# Reading a nanobody interface on phytanoyl-CoA dioxygenase

A phenylalanine on a helix of bacterial phytanoyl-CoA dioxygenase presents its ring to the CDR3 loop of a designed nanobody, with a second phenylalanine right beside it.

Target sequence: MRFPSPDAPGDDGWHVDASFPGDDPSSFFSWRMNVASRGRALLMLFLFSDVGEDDAPTRLRVGSHQDIARLLEPQGDAGLSFMDVAGKVDVSAHREVAFATGEAGTVYLCHPFLVHAAQPHRGTRPKFMAQPPLLSSSAFQVRRTDGLDSPLERSIRLALERTA

Starting nanobody: QVQLQESGGGLVQAGDSLRLSCAASGRTFSNYEMGWFRQAPGKEREFVAASSGSTKYADSVKGRFTISRNNAKNTVYLQMNSLKPEDTAVYYCVAVRRLTYGGELTGSPTLYWGQGTQVTVSS

Co-folded model of the target and the binder:
């Protein structure tokens, strides 16, 4: 939920959501992600109110999941912490930015590696939205040999085949 | 919501000490884990220190930097001793909501960054 405010929000930094705990599950600074998206299947944005361009829509770096896949791959299964990735999101700075606008009932289904950010609310009506996680019981198989890639697995594989 | 303002940066010489402060305003400060990151020119933002259930430090600053907090003042500190030219950076305070028991991920994390304070260490 976000209300109109003259104050700058502190939470408008670009980031990718973490998906599994590290060495201290009770501390968010220990939470991590890896190229197989261990623990997370999707990023989802649910709009419970109408969200126009001035109503603080979530900002999305379109295609940035590819840059993040390339960032994570050399790190192996250990991956990177949420905060480490947040410090490296400039790998996606060239990507076009879109706004997650829509009528109440709109759902955005996004790649788990999609770089996104909040923004200031410059409109007149409250924004009601949620980002419930879609968790997974198994990691993505990004190097499958059976041709049965999900769309998410395929997007990672193709990004890795296109060297930066 | 939490708003963060860093202070205490400046120009110092190698070997000197500085103490950075980060004042938090808004909601209850005790529900947040606090940390410090830094970004040198032309480099990526990197972890420095965190105060959560325990303290945690980047290897490059262990033994020289100490994170502490005063919940009554809603303030977190970074004491920086034996400063080196490679410590030159903009230092950012960060706050993230403390996870519940079990460490369960319940959605996109809410985290807040400060505006940054410049630390310059000359040789």
């Amino acid at each position: 939920m976000r209300f109109p405010s003259p104050d700058a929000p502190g939470d408008d930094g670009w980031h990718v959501d973490a998906s599994f705990p590290g060495d201290d599950p009770s501390s968010f600074f220990s939470w991590r992600m890896n190229v197989a998206s261990r623990g997370r299947a999707l990023l989802m944005l649910f709009l419970f109110s109408d969200v126009g361009e001035d109503d603080a829509p979530t900002r999305l770096r379109v295609g940035s999941h590819q840059d993040i896949a390339r960032l994570l791959e050399p790190q192996g299964d250990a991956g990177l912490s949420f905060m480490d990735v947040a410090g490296k999101v400039d790998v996606s700075a060239h990507r076009e930015v879109a706004f997650a606008t829509g009528e109440a009932g709109t759902v955005y289904l996004c790649h788990p590696f999609l770089v996104h950010a909040a923004q200031p609310h410059r409109g007149t009506r409250p924004k009601f939205m949620a980002q419930p996680p879609l968790l997974s019981s198994s990691a993505f198989q990004v190097r499958r040999t059976d041709g049965l890639d999900s769309p998410l697995e395929r997007s990672i594989r193709l990004a890795l085949e296109r060297t930066a | 919501q939490v708003q963060l303002q860093e202070s205490g940066g400046g120009l110092v010489q190698a070997g000197d000490s500085l103490r950075l402060s980060c004042a938090a305003s808004g909601r209850t400060f005790s529900n947040y884990e606090m940390g410090w990151f830094r970004q040198a020119p032309g480099k990526e933002r990197e972890f420095v220190a965190a105060s959560s259930g325990s303290t945690k430090y980047a290897d490059s600053v262990k033994g020289r930097f100490t994170i502490s907090r005063n919940n009554a003042k809603n303030t977190v500190y970074l004491q920086m001793n034996s400063l080196k030219p490679e410590d030159t950076a903009v230092y950012y305070c960060v706050a993230v909501r403390r996870l519940t028991y079990g460490g369960e991920l319940t959605g996109s994390p809410t985290l807040y960054w400060g505006q940054g304070t410049q630390v310059t260490v000359s040789s």

These rings are the target's Phe28 and Phe29. With its Trp31, Phe82 and Met83, they form a hydrophobic surface bordered by polar loops. Residues are numbered sequentially along each chain, without an antibody scheme. All structures and binding effects here come from computation rather than measurement. Each candidate is compared with its parent, the best design so far.

## CDR3 and the edge of CDR2

What does T110R do in CDR3? It is predicted to be neutral, so the starting design remains the parent. The binder's Thr110 only grazes target Asp11, and arginine finds no lasting partner despite that nearby negative charge. Binder Arg45 also stops resting against target Gly87.

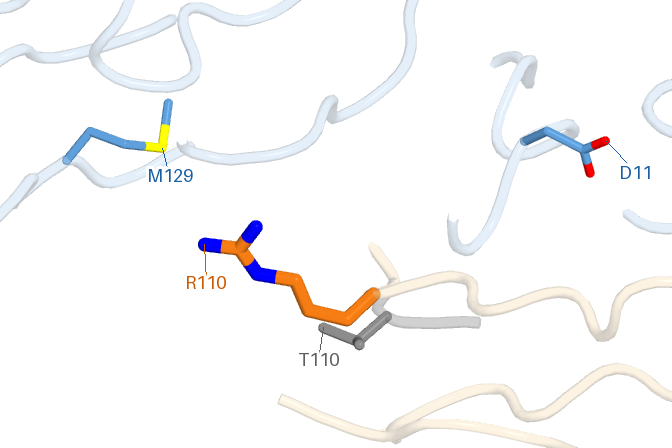
T110R is shown near target Asp11 and Met129, with the old side chain gray, the new one orange and target residues blue. These views use one predicted model apiece and draw its polar contacts as dashes; a bond that most other predictions lack is treated as absent in the text.

How does G103I fare in the same loop? This candidate ranks about level with the parent and is not kept. Glycine brushes target Pro25, Ser26 and Trp31, whereas isoleucine makes no consistent contact. Binder Leu111 gains packing on target Gly13, while contacts with target Trp31, Gly87 and Lys88 are lost elsewhere.

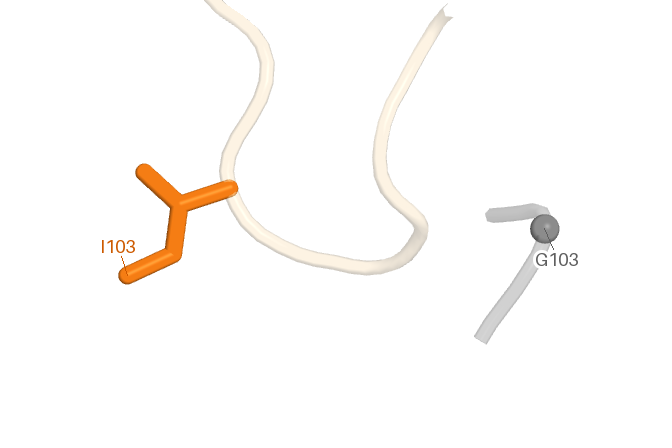
G103I is shown with the old binder laid onto the new pose.

What happens with K56Y/L111M, spanning CDR2 and CDR3? The pair is predicted to bind worse and is dropped. Lysine skims target Asp23 and Ser30, while tyrosine lies against Ser30 and hydrogen-bonds to Asp24. Methionine keeps leucine's contacts with target Phe82 and Met83 and adds His15 and Ala86. These gains do not explain the decline.

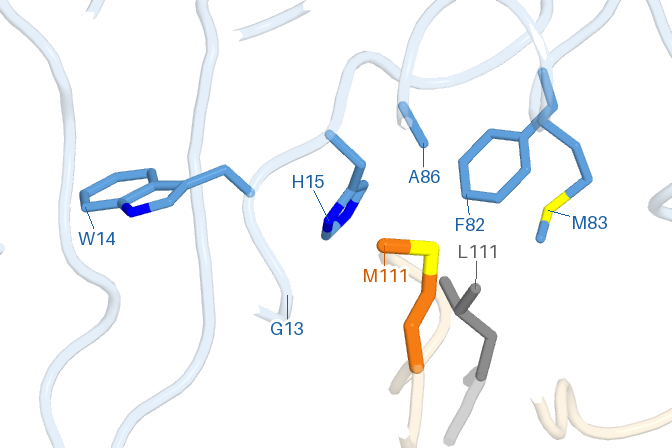
L111M is shown among target His15, Phe82, Met83 and Ala86.

Where does V96R/L99Q, in CDR3, rank? Far worse than the parent, which stays. Binder Val96 normally sits against target Phe28 and Phe29, with binder Leu99 also covering Phe28. The candidate cannot be placed reliably, so its contacts are unknown. Charged and polar groups are costly to bury and probably suit this surface poorly, though neither replacement is tested alone.

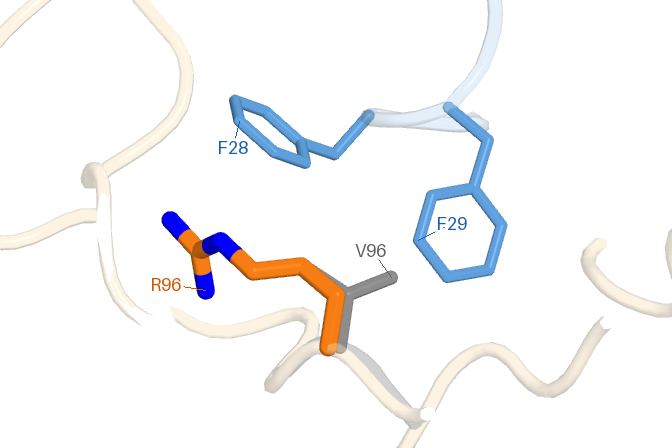
V96R is shown beside target Phe28 and Phe29.

Does the extra methyl group of S108T matter? The replacement is predicted to be harmless, but is not carried forward. Threonine retains the hydroxyl of this CDR3 serine and its hydrogen bond to target Asp17, and adds a bond and packing with His15. Meanwhile, binder Arg45 loses its backbone hydrogen bond to target Gly87.

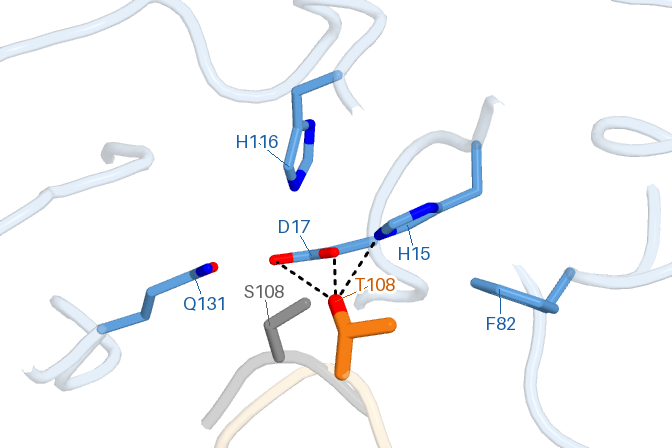
S108T is shown with target His15, Asp17, Phe82, His116 and Gln131.

What about T100R/L111I, both in CDR3? The modelled interaction is essentially unchanged, and the parent stands. Thr100 of the binder has no stable partner, and arginine only just reaches target Ser26. Isoleucine covers target Phe82 and Met83 as leucine does, suggesting some freedom in hydrophobic shape. Binder Ser108 gains a hydrogen bond to target His116, while the backbone bond to target Gly87 disappears.

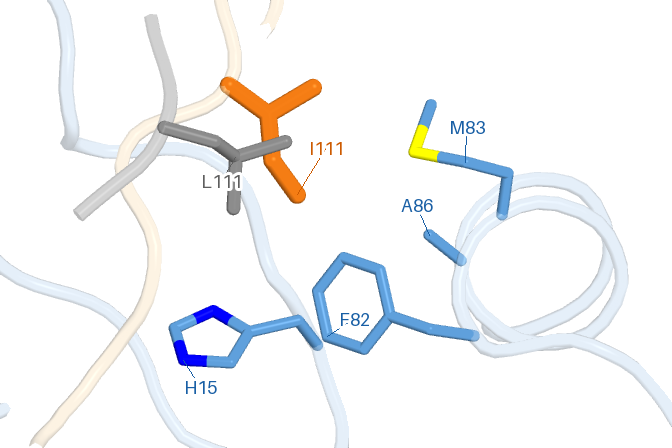
L111I is shown next to target His15, Phe82, Met83 and Ala86.

How does K56Y behave alone? It is predicted to be deleterious and is set aside. In place of lysine's glancing contacts, the ring presses on target Ser30 and Ser81, and the pose shifts. Binder Leu99 gains a backbone bond to target Ser26, but binder Glu33 loses its bond to the backbone of target Phe28, and packing on target Gly10 and Gly87 is lost. Both candidates with this tyrosine rank worse, so its bulk may fit this edge poorly.

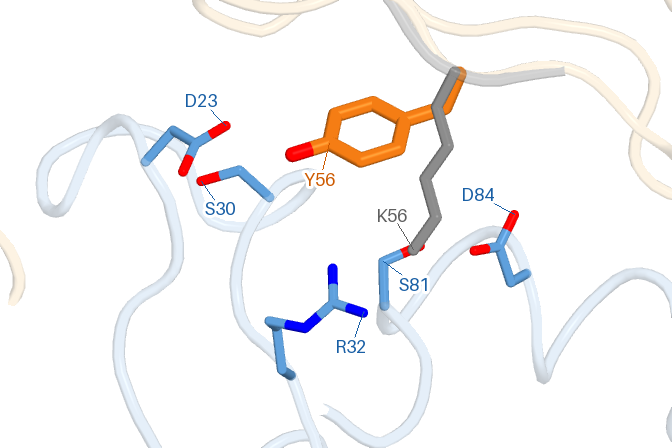
K56Y is shown near target Asp23, Ser30 and Ser81, with the old binder laid onto the new pose.

## Around the target's Phe29 and Trp31

What follows when G107R puts a long side chain into CDR3? The ranking hardly moves, and glycine stays. Glycine lightly touches target Arg40, Gln131 and Pro133. Arginine lies along target Trp31 and Leu135, bonds to the backbones of Ser19 and Gly39, and reaches Arg40 through its own backbone. Binder Ser108 gains a bond to target Gln131, and the backbone bond to target Gly87 is lost. Added contacts need not bring a predicted gain.

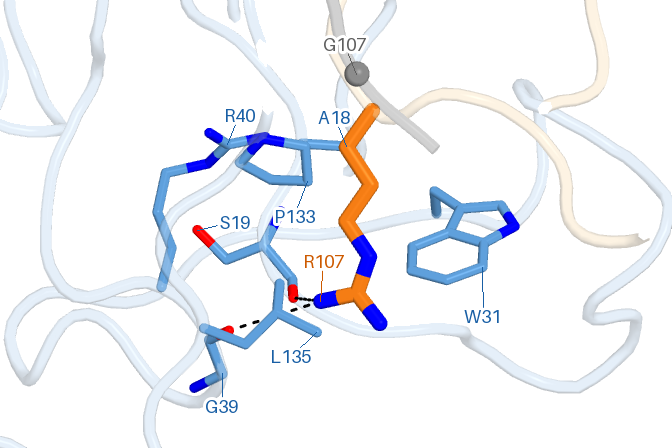
G107R is shown among target Ser19, Trp31, Gly39, Arg40 and Leu135.

What is the effect of A50F in CDR2? The modelled interaction gets weaker, so alanine is retained. Both side chains meet target Phe29, but the ring also reaches Met83. That methionine gains contact with binder Phe47 and loses it with binder Val94 and Leu111, and the backbone bond to target Gly87 goes too. The larger residue seems to disrupt existing hydrophobic packing.

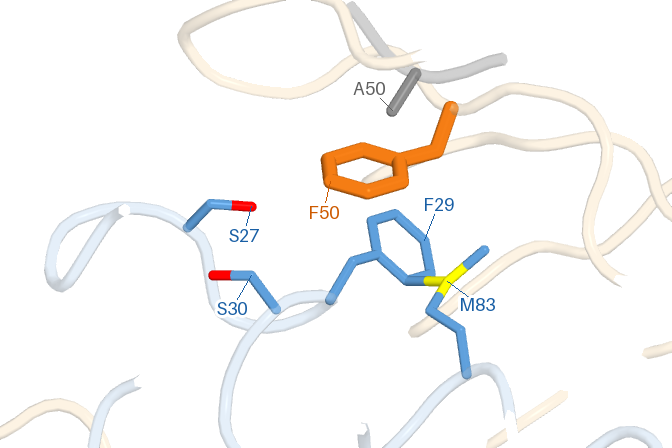
A50F is shown with target Ser27, Phe29, Ser30 and Met83.

How does E33Q/L105M, in CDR1 and CDR3, compare? It is predicted to bind better and becomes the parent. Glutamine keeps glutamate's packing on target Ser27 and its bond to the Phe28 backbone, but exchanges a bond to Ser27 for one to the Ser26 backbone. Methionine extends leucine's contact with target Trp31 to Ser26 and Phe28.

The pose shifts: binder Phe37, Ser52 and Ser54 gain contacts with target Phe29, Ser27 and Asp24, respectively, while contacts with target Gly87 and Asp11 are lost. An amide can donate hydrogen bonds as well as accept them, and flexible methionine can mold itself to rings. Either may help, but their contributions cannot be separated.

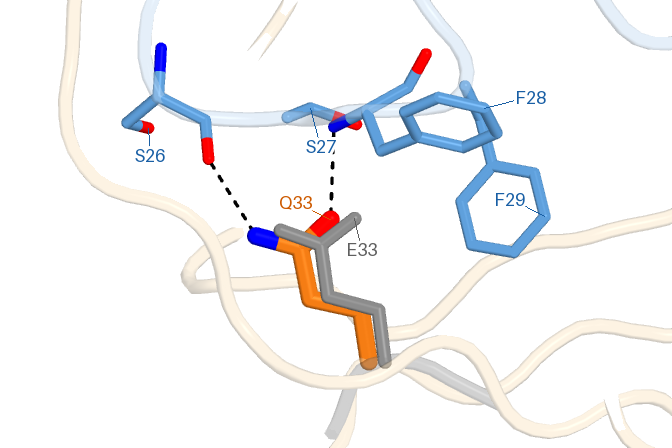
E33Q is shown beside target Ser26, Ser27, Phe28 and Phe29.

What does G35M/M105K do to this parent? It is predicted to be very harmful and is discarded. In the parent, Gly35 of CDR1 just brushes target Phe29, and Met105 lies against target Ser26, Phe28 and Trp31. No trustworthy arrangement emerges for the candidate. Crowding at binder position 35, a charge among the rings at 105, or both could be responsible.

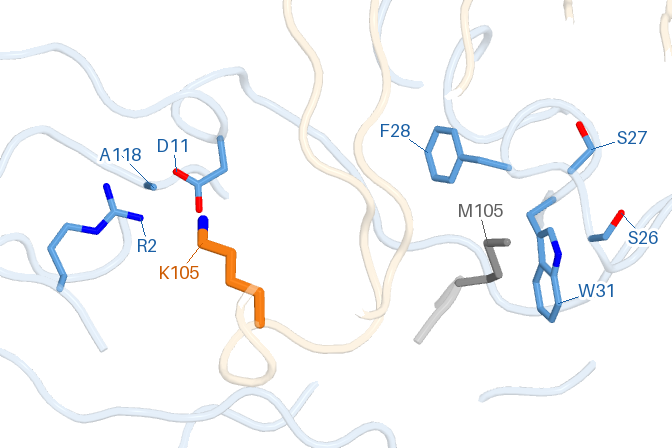
M105K is shown near target Ser26, Phe28 and Trp31, with the candidate laid onto the parent's pose.

## CDR3 between the target's Phe28 and Ala18

How does R98P fare in CDR3? It is predicted to be beneficial and joins E33Q/L105M in the parent. Arginine has no lasting contact, whereas proline rests on target Phe28. As the pose shifts, binder Tyr101 settles against target Gln131 and Pro132 and bonds to the Gln131 backbone. Binder Ser108 loses a bond to target His15, and binder Thr110 and Leu111 lose contacts with target Gly10. Proline may help through its nonpolar ring, by restricting the loop's shape, or both.

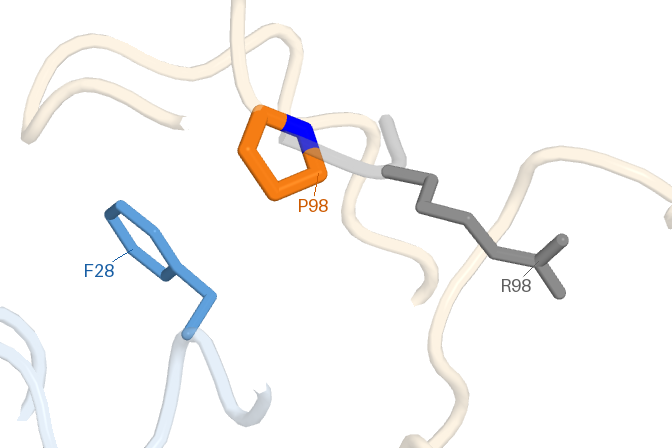
R98P is shown with target Phe28, the old binder laid onto the new pose.

What does G107R do in this setting? It ranks worse and is not adopted. Binder Gly107 now shares a backbone hydrogen bond with target Ala18. Arginine preserves it and adds contacts with target Ala18, Ser19, Trp31, Arg40 and Leu135, but brings its positive charge close to that of Arg40. Binder Pro98 leaves target Phe28, binder Lys56 leaves target Asp24, and binder Tyr101 loses its bond to target Gln131. Repulsion and a disturbed loop could explain why a previously neutral replacement now carries a cost.

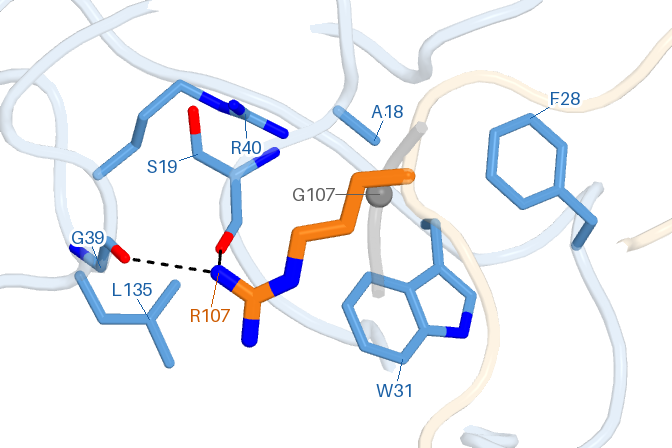
G107R is shown among target Ala18, Ser19, Trp31, Arg40 and Leu135.

What comes of G107V/P109V? This candidate is predicted to bind far worse, and the parent stays. Binder Val107 meets target Trp31 but lacks glycine's bond to Ala18, while binder Val109 keeps proline's contacts with target Phe28 and Phe82. Among other changes, binder Leu111 trades target Met83 for Gly13 and His15. Glycine and proline both have unusual backbone preferences, so either replacement could reshape the loop.

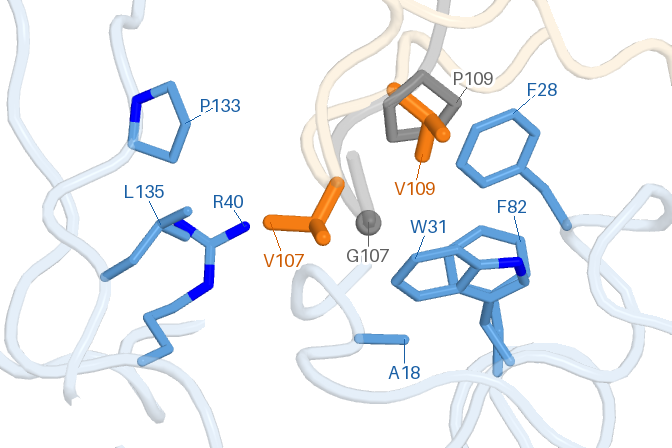
G107V/P109V is shown with target Ala18, Phe28, Trp31 and Phe82.

And what of G107S? The modelled interaction gets much weaker, so glycine is retained. Serine merely grazes target Arg40, the backbone bond to target Ala18 is gone, and binder Pro98 loses target Phe28. Since even a small side chain is costly, this pose probably depends on a backbone geometry that glycine adopts most easily. Arginine's smaller penalty fits with its keeping the bond to Ala18.

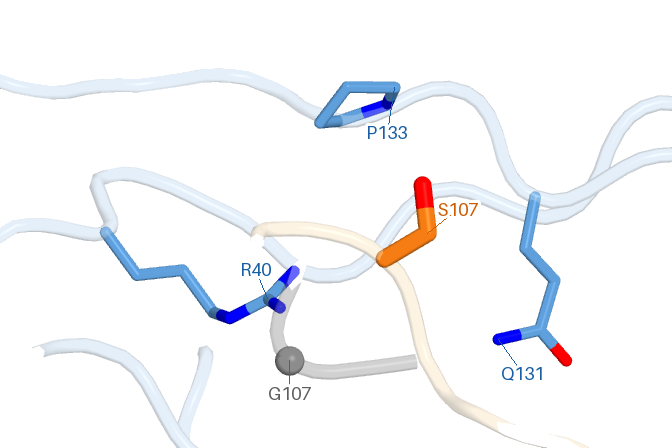
G107S is shown near target Arg40, Gln131 and Pro133, with the old binder laid onto the new pose.

## The whole interface

The best design carries E33Q/R98P/L105M. It ranks far better than the start, and its interface is predicted with moderate confidence.

Final nanobody: QVQLQESGGGLVQAGDSLRLSCAASGRTFSNYQMGWFRQAPGKEREFVAASSGSTKYADSVKGRFTISRNNAKNTVYLQMNSLKPEDTAVYYCVAVRPLTYGGEMTGSPTLYWGQGTQVTVSS

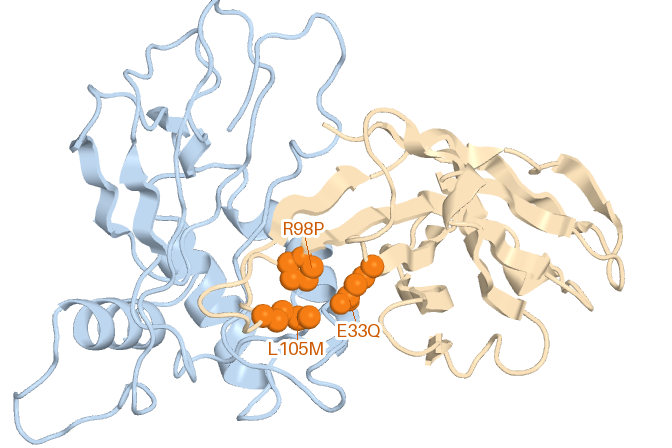
The whole complex is shown with the target pale blue, the binder pale orange and the E33Q/R98P/L105M side chains as orange spheres.

The predictions favor nonpolar cover for the target's hydrophobic surface. Binder Val96, Pro98, Met105 and Pro109 surround target Phe28, with Met105 also reaching target Trp31. Binder Phe37, Val94, Val96 and a small Ala50 meet target Phe29. Binder Leu111, where isoleucine appears tolerated, covers target Phe82 and shares target Met83 with binder Phe37 and Trp113.

At the rim, they favor mostly neutral hydrogen-bonding groups: binder Gln33 against the backbone of target Ser26 and Phe28, binder Ser52 and Ser54 toward target Ser27 and Asp24, binder Tyr101 along target Gln131, and a hydroxyl at binder position 108 for target Asp17. In the final pose, they favor glycine at binder position 107, bonded to target Ala18.

They disfavor large rings at binder positions 50 and 56 and, judging from paired replacements only, positive charge at 96 or 105. Across the site, they favor preserving the fit around the target's Phe28 and Phe29 over simply adding contacts.